Substitutions in an antibody Fv against a DUF1257 domain protein

The target is a DUF1257 domain-containing protein from Eubacteriales: MSHWSRVKTNINNMEILECAAKKLGCSISRNSTARGYKNMALKGEMVIAVPGSPYDVAVNRNEDGTLSLTTDWYLGYVAKVLGPDFGRLKQQYALEMARKRAAILGAAVTEETMSDGTVRMRIRGV

The starting Fv, with VH and VL each numbered sequentially: VH: EVQLVQSGAEVKKPGESLKISCKGSGYTFTDYNIGWVRQMPGKGLEWMGIIETLRLYSRYSPSFQGQVTISADKSISTAYLQWSSLKASDTAMYYCAREIEESEPDVGFIWGQGTMVTVSS VL: DIQMTQSPSTLSASVGDRVTITCRASQSISNNLAWYQQRPGKAPKLLIYKASTLQSGVPSRFSGSGSGTEFTLTISSLQPDDFATYYCQHFDQYTGQFTFGQGTKVEIK

Co-folded model of the target and the binder:
């Protein structure tokens, strides 16, 4: 019997998802094979190795550009780290997206050279 | 024939370490997970934890997390339950149990004969 | 956290009696419940899984019923070998938690 469970998400940024997973203590590989129950295996464009878990998460992009996450929930190994239904991972993803947006807005510091040769720095808010 | 043979009874003092064993025979050891169950004298069954024998990952009941270590040695088809420092309250019968079906653990367990552990000063 | 409560804790019965043991879950567990028998000095033995499915080799006098939060083990005609302690057990595959009921001892009257 297969224990694989596929969750389609609204997540679409692979790099931010990788950052989120790493913040939760996971390791990442690309174009690799996720481990499932017993010796079951599933290919992933990204594979999230969960600490303390014999099971991995396979990440694959859908035709609409969103990402699907597939894992084996057996015995709670994955859920202990990533939350039920990937809730903790999804929360961390949202935090990393907000952190990236804040960094972009903070990096919108502009320099203006005034007519007397001095440099004024202007910080733009959202 | 599928069998789980546990190590013999133990009499220990508080503070001593102990490692008891459960040897599986008659099947492929890495195809089935092994759980451990405690039964205190005159009491019911308490789940302690389980080991995934293919990759050697353990999962514990919250009551036993940090209290015991569950491990296995695939080369000799043996699972272990280990204490670093025994307490008198560890006096109990300990069972290992193997899931009957590879993919449906809720169909039940085959049980070892038990290992009595007595911890007294 | 799902708790399993058995009733009664002890039951006195005679050979030939119909015996009923109840297990209640603190929240719905669908049919994810097993029943075990433990004779004195022996390891537990699986009787029933998935609430109502009889394990191979178990006598047909044993039956299980229920779903959701209330489950029953029935022995239609008690035999001498049936004086034992019975446990219900739930497994939550998502949290990885196994929970036993506290047991029901069936004694000779």

Nothing here is measured in a lab, and structures and outcomes alike are computed predictions.

The first mutant carries VH D31N/Y57H and VL Y94I. VH Asp31 hydrogen-bonds through its backbone to target Lys38, VH Tyr57 lies against target Gly52, Ser53, Pro54 and Tyr77, and VL Tyr94 contacts target Trp73 and Gly76. Predicted affinity decreases relative to the template, the best design so far. Asn31 and Ile94 preserve the old contacts, while His57 keeps only target Pro54. The smaller ring is a plausible cause, though it is not tested alone.

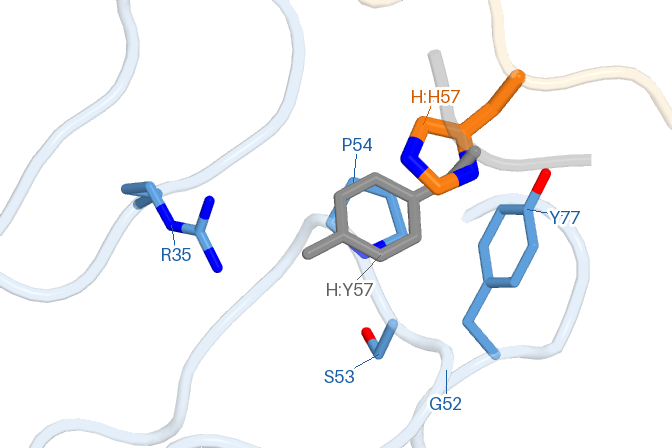
VH Y57H near target Pro54 and Tyr77, with the old side chain gray, the new one orange and target residues blue. Here and below, any dashes link polar atoms that lie close in one sampled model; the discussion ignores those that don't recur across predictions.

VH E104Y/P105S alters CDR-H3, where Glu104 touches target Met1 and Pro105 rests on target Tyr74. Seemingly, this mutant's predicted affinity is higher than the template's. Tyr104 packs against target His3, and Ser105 makes no lasting contact. An aromatic ring may suit this surface better than a carboxylate, but the two effects cannot be separated. The pair is carried forward.

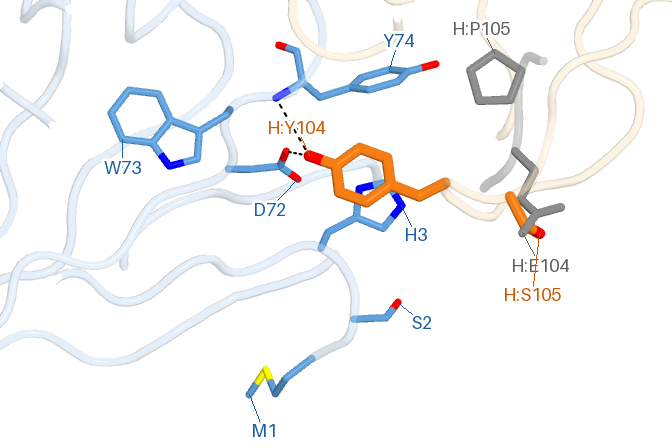
VH E104Y/P105S near target Met1, His3 and Tyr74.

VH Y57D replaces the CDR-H2 ring that spans target Gly52 to Pro54 and Tyr77. Once it is in the sequence, affinity is expected to be far lower. No reliable bound structure emerges. A short, charged aspartate presumably cannot cover a patch that suits a broad ring.

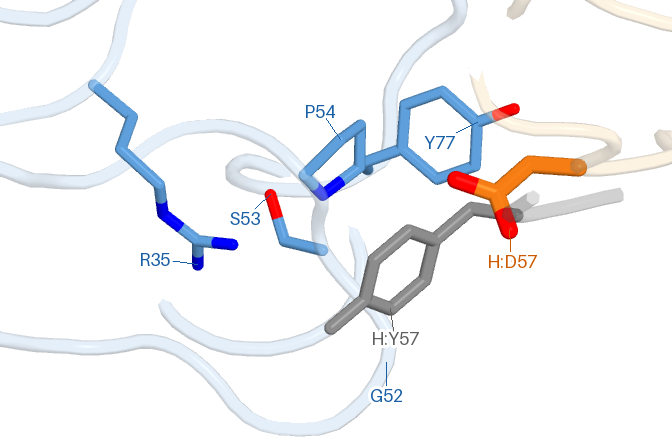
VH Y57D near target Gly52, Ser53, Pro54 and Tyr77.

VH E102D shortens a CDR-H3 residue whose backbone hydrogen-bonds to target Tyr37 and Lys38. This mutant is predicted to stick about as well as the template. Asp102 trades those bonds for a salt bridge to Lys38, apparently an even exchange, and the template stays.

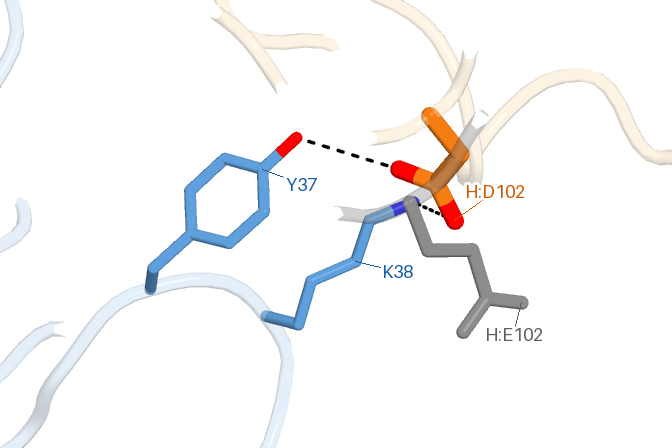
VH E102D near target Tyr37 and Lys38.

The next mutant combines VH Y104F with VL Q93H. Tyr104 sits on target His3, while Gln93, in CDR-L3, packs against target Tyr74 and shares a backbone hydrogen bond with target Leu75. Computed affinity decreases. Phe104 touches both His3 and Tyr74, and His93 keeps the glutamine's contacts, so the contacts do not explain the loss.

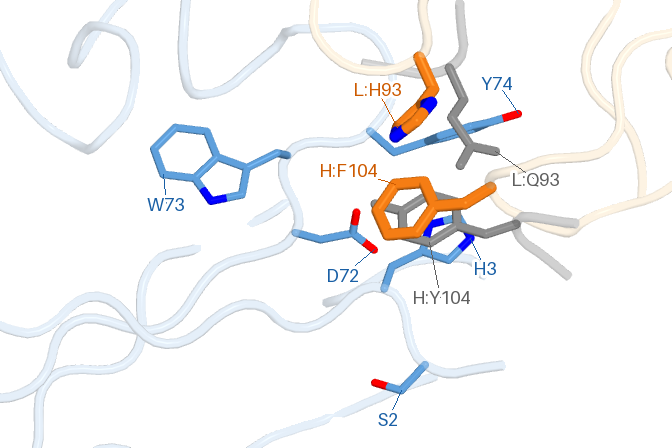
VH Y104F and VL Q93H near target His3 and Tyr74.

VH Y57R and VL T95F replace the ring on target Pro54 and Tyr77 and a threonine that only grazes target Leu75 and Gly76. Affinity appears far lower in the prediction, and the complex cannot be modelled with confidence. Phe95 may contribute, but every replacement tried for Tyr57 has accompanied a loss, suggesting that its ring matters.

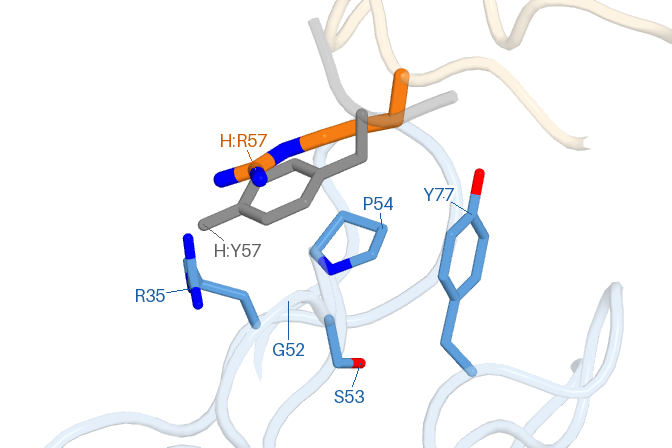
VH Y57R near target Arg35, Pro54 and Tyr77.

VL T95R changes only that threonine beside target Leu75 and Gly76. With it in place, predicted affinity is essentially unchanged, and the template stays. Arg95 is just as peripheral, which probably explains the tolerance, although backbone bonds from VH Asp31 to target Lys38 and from VH Glu102 to target Tyr37 disappear.

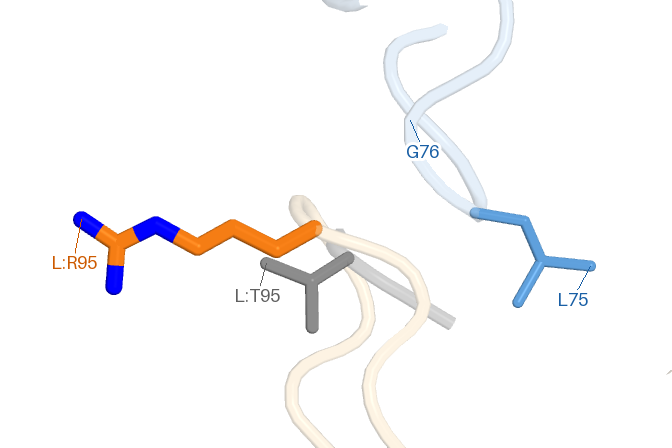
VL T95R near target Leu75 and Gly76.

VH Y104F, now alone, removes the hydroxyl from the ring on target His3. The mutant is modelled to bind about as well as the template, which is retained. Phe104 contacts target His3 and Tyr74, so the hydroxyl seems dispensable. The earlier double mutant's loss therefore points to VL Q93H, alone or in combination.

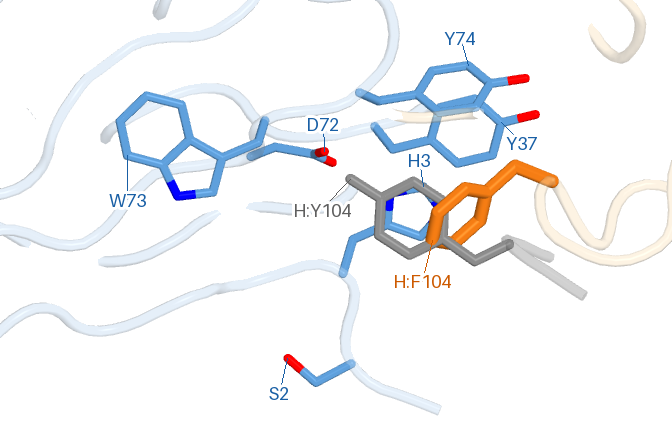
VH Y104F near target His3, Tyr37 and Tyr74.

VH R55S/R59K/D106N changes three charged residues. Arg55 packs against target Arg35 and Pro54 and hydrogen-bonds to nearby target backbone. Arg59 bonds to the backbone of target Leu75 and touches target Tyr77, close to target Lys80. Asp106 has no stable contact. Predicted affinity increases. Ser55 merely brushes Pro54, Lys59 keeps the Leu75 bond, and Asn106 packs against and bonds to target Tyr74. VH Asn33 and Glu52 also gain bonds, to target Tyr37 and Tyr55 respectively. Relief of repulsion from Arg35 and Lys80 may help, as may the new bonds. All three substitutions enter the template.

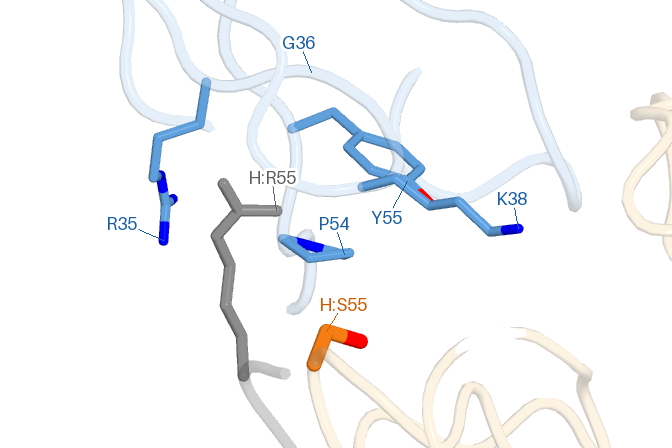
VH R55S near target Arg35, Lys38 and Pro54.

VH N33Y enlarges a CDR-H1 residue that hydrogen-bonds to target Tyr37 and Tyr74. The mutant's computed affinity is far lower than the template's. No dependable binding arrangement is found, perhaps because a bulky ring cannot reproduce the short amide's bonds in that space.

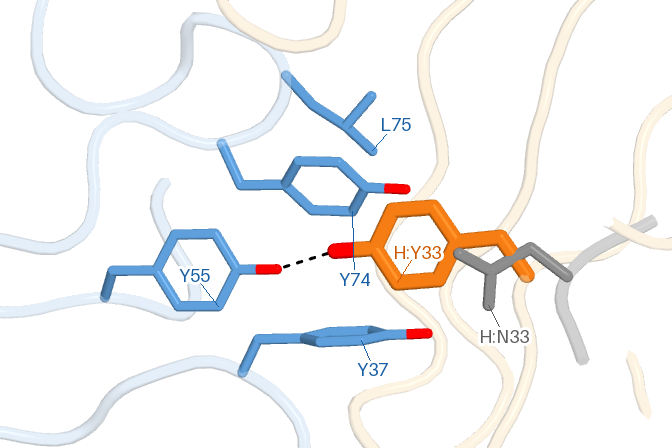
VH N33Y near target Tyr37 and Tyr74.

VH N33S/E99A/Y104K replaces that asparagine, a glutamate lightly touching the same two tyrosines, and the ring now on target Ser2 and His3. Once these are in, expected affinity is much lower. Ser33 loses both hydrogen bonds and Ala99 makes no steady contact, while Lys104 reaches target His3, Tyr37 and Tyr74 and forms a salt bridge with target Asp72. The new ion pair evidently fails to compensate, though no single substitution can be blamed.

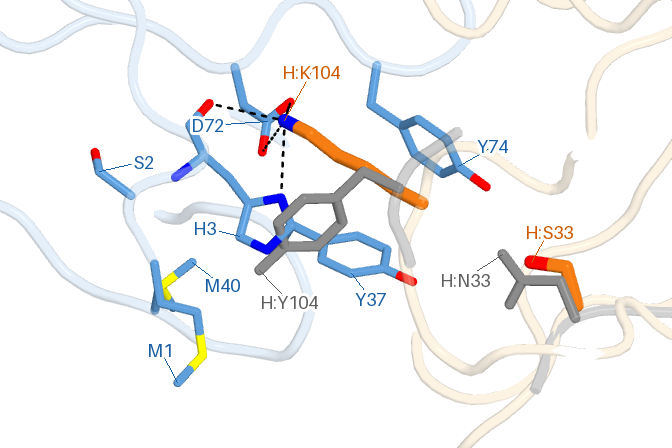
VH Y104K and N33S near target His3, Tyr37, Asp72 and Tyr74.

VH E52H/Y104E again replaces the ring on target Ser2 and His3, along with a CDR-H2 glutamate that bonds to target Tyr55 and Tyr77 and packs against target Tyr74 and Leu75. This mutant is predicted to stick far worse than the template. With no trustworthy structure to inspect, either substitution could be responsible.

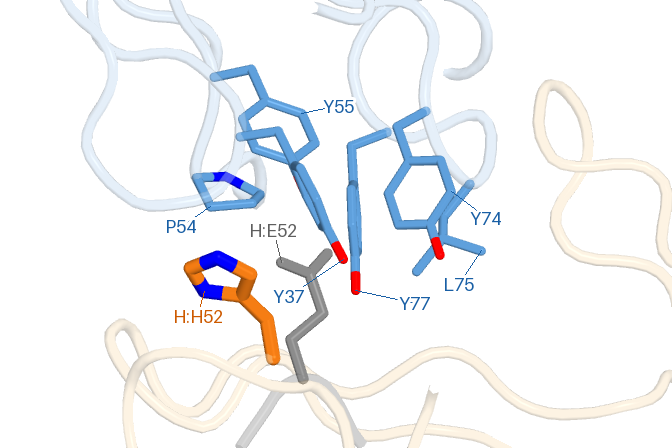
VH E52H near target Tyr55, Tyr74, Leu75 and Tyr77.

VH E52H/S55R/K59R changes the same glutamate and restores both arginines, replacing Ser55 beside target Pro54 and Lys59 at target Leu75. Computed affinity roughly matches the template, which stays. His52 packs against target Pro54 and Tyr55, the arginines recover both contacts and like-charged neighbours, and VH Asn33 loses its tyrosine bonds. Gains and losses may cancel, so neither His52 nor the arginines look prohibitive in this combination.

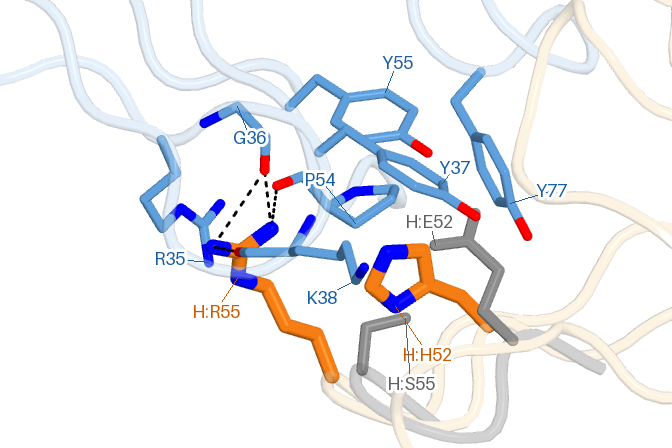
VH E52H/S55R near target Arg35, Pro54 and Tyr55.

VH E52H/K59R/Y104E alters the residues contacting target Tyr55 and Tyr77, Leu75, and Ser2 and His3, respectively. Its predicted affinity is far below the template's. His52 and Arg59 sit much as in the previous mutant, but Glu104 only skims target Met1 and Ser2. Both mutants with Y104E fare badly, implicating loss of the ring, although this one also lacks Arg55.

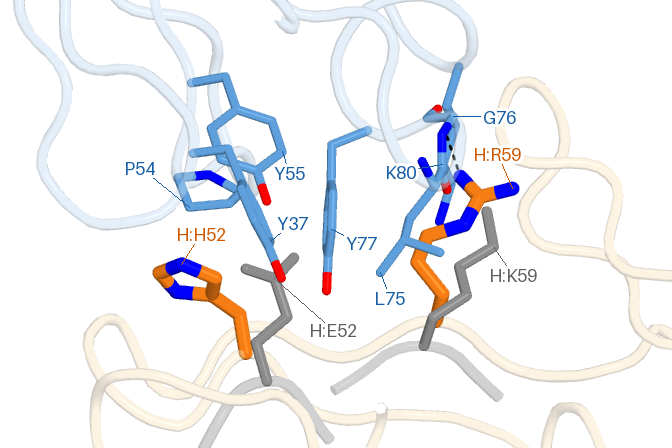
VH E52H/K59R near target Tyr55, Leu75, Tyr77 and Lys80.

VH E52D shortens the glutamate bonded to target Tyr55 and Tyr77 by one methylene. With it in the sequence, affinity is predicted to be higher. Asp52 gives up those bonds for a salt bridge with target Lys38, which also gains hydrogen bonds from VH Asn33, Thr53 and the Thr30 backbone while losing one from VH Asp31. The shorter acid seems to organize a polar site around the lysine, and it joins the template.

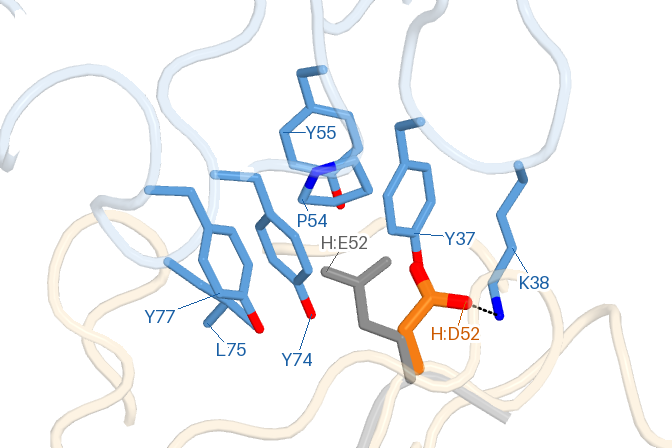
VH E52D near target Lys38, Tyr55 and Tyr77.

VH L54I changes the branching of a CDR-H2 side chain resting on target Lys38 and Asn39. This mutant is expected to bind worse than the template. Ile54 keeps both contacts, but VH Asn33 loses its bond to target Tyr37, while VH Asp52 gains one to target Tyr55. Branching nearer the backbone may disturb the site, though the contacts give no firm explanation.

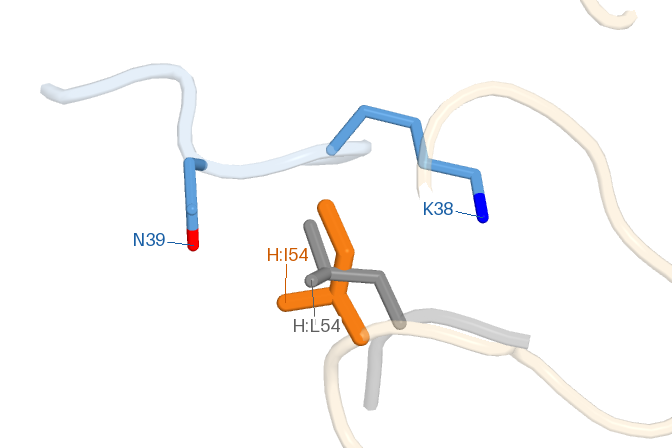
VH L54I near target Lys38 and Asn39.

The best design carries VH E52D/R55S/R59K/E104Y/P105S/D106N with VL unchanged. Its predicted affinity is far above that of the start, and its modelled interface is moderately confident: VH: EVQLVQSGAEVKKPGESLKISCKGSGYTFTDYNIGWVRQMPGKGLEWMGIIDTLSLYSKYSPSFQGQVTISADKSISTAYLQWSSLKASDTAMYYCAREIEESYSNVGFIWGQGTMVTVSS VL: DIQMTQSPSTLSASVGDRVTITCRASQSISNNLAWYQQRPGKAPKLLIYKASTLQSGVPSRFSGSGSGTEFTLTISSLQPDDFATYYCQHFDQYTGQFTFGQGTKVEIK

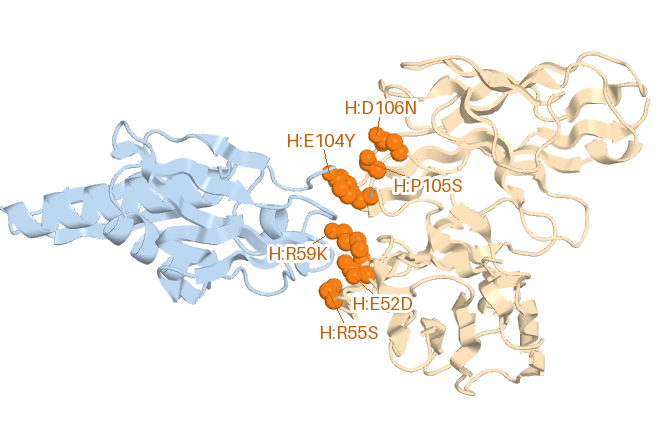
The final complex, with the target pale blue, the binder pale orange and side chains that differ from the start as orange spheres.

The predictions favor a compact polar site around target Lys38, with a short acid at VH 52, asparagine at VH 33, threonine at VH 53 and leucine packing alongside at VH 54. They also favor two aromatic rings: tyrosine at VH 57 against target Gly52 to Pro54 and Tyr77, and tyrosine or phenylalanine at VH 104 against target His3 and Tyr74. The target loop from Trp73 to Gly76 is held by VH Ile50, Lys59 and Glu99 and by VL Gln93 and Tyr94, the last two pairing with its backbone.

The predictions disfavor charged replacements for either ring, bulk at VH 33, isoleucine at VH 54 and probably histidine at VL 93. Avoiding arginines near target Arg35 and Lys80 is a weaker, context-dependent preference.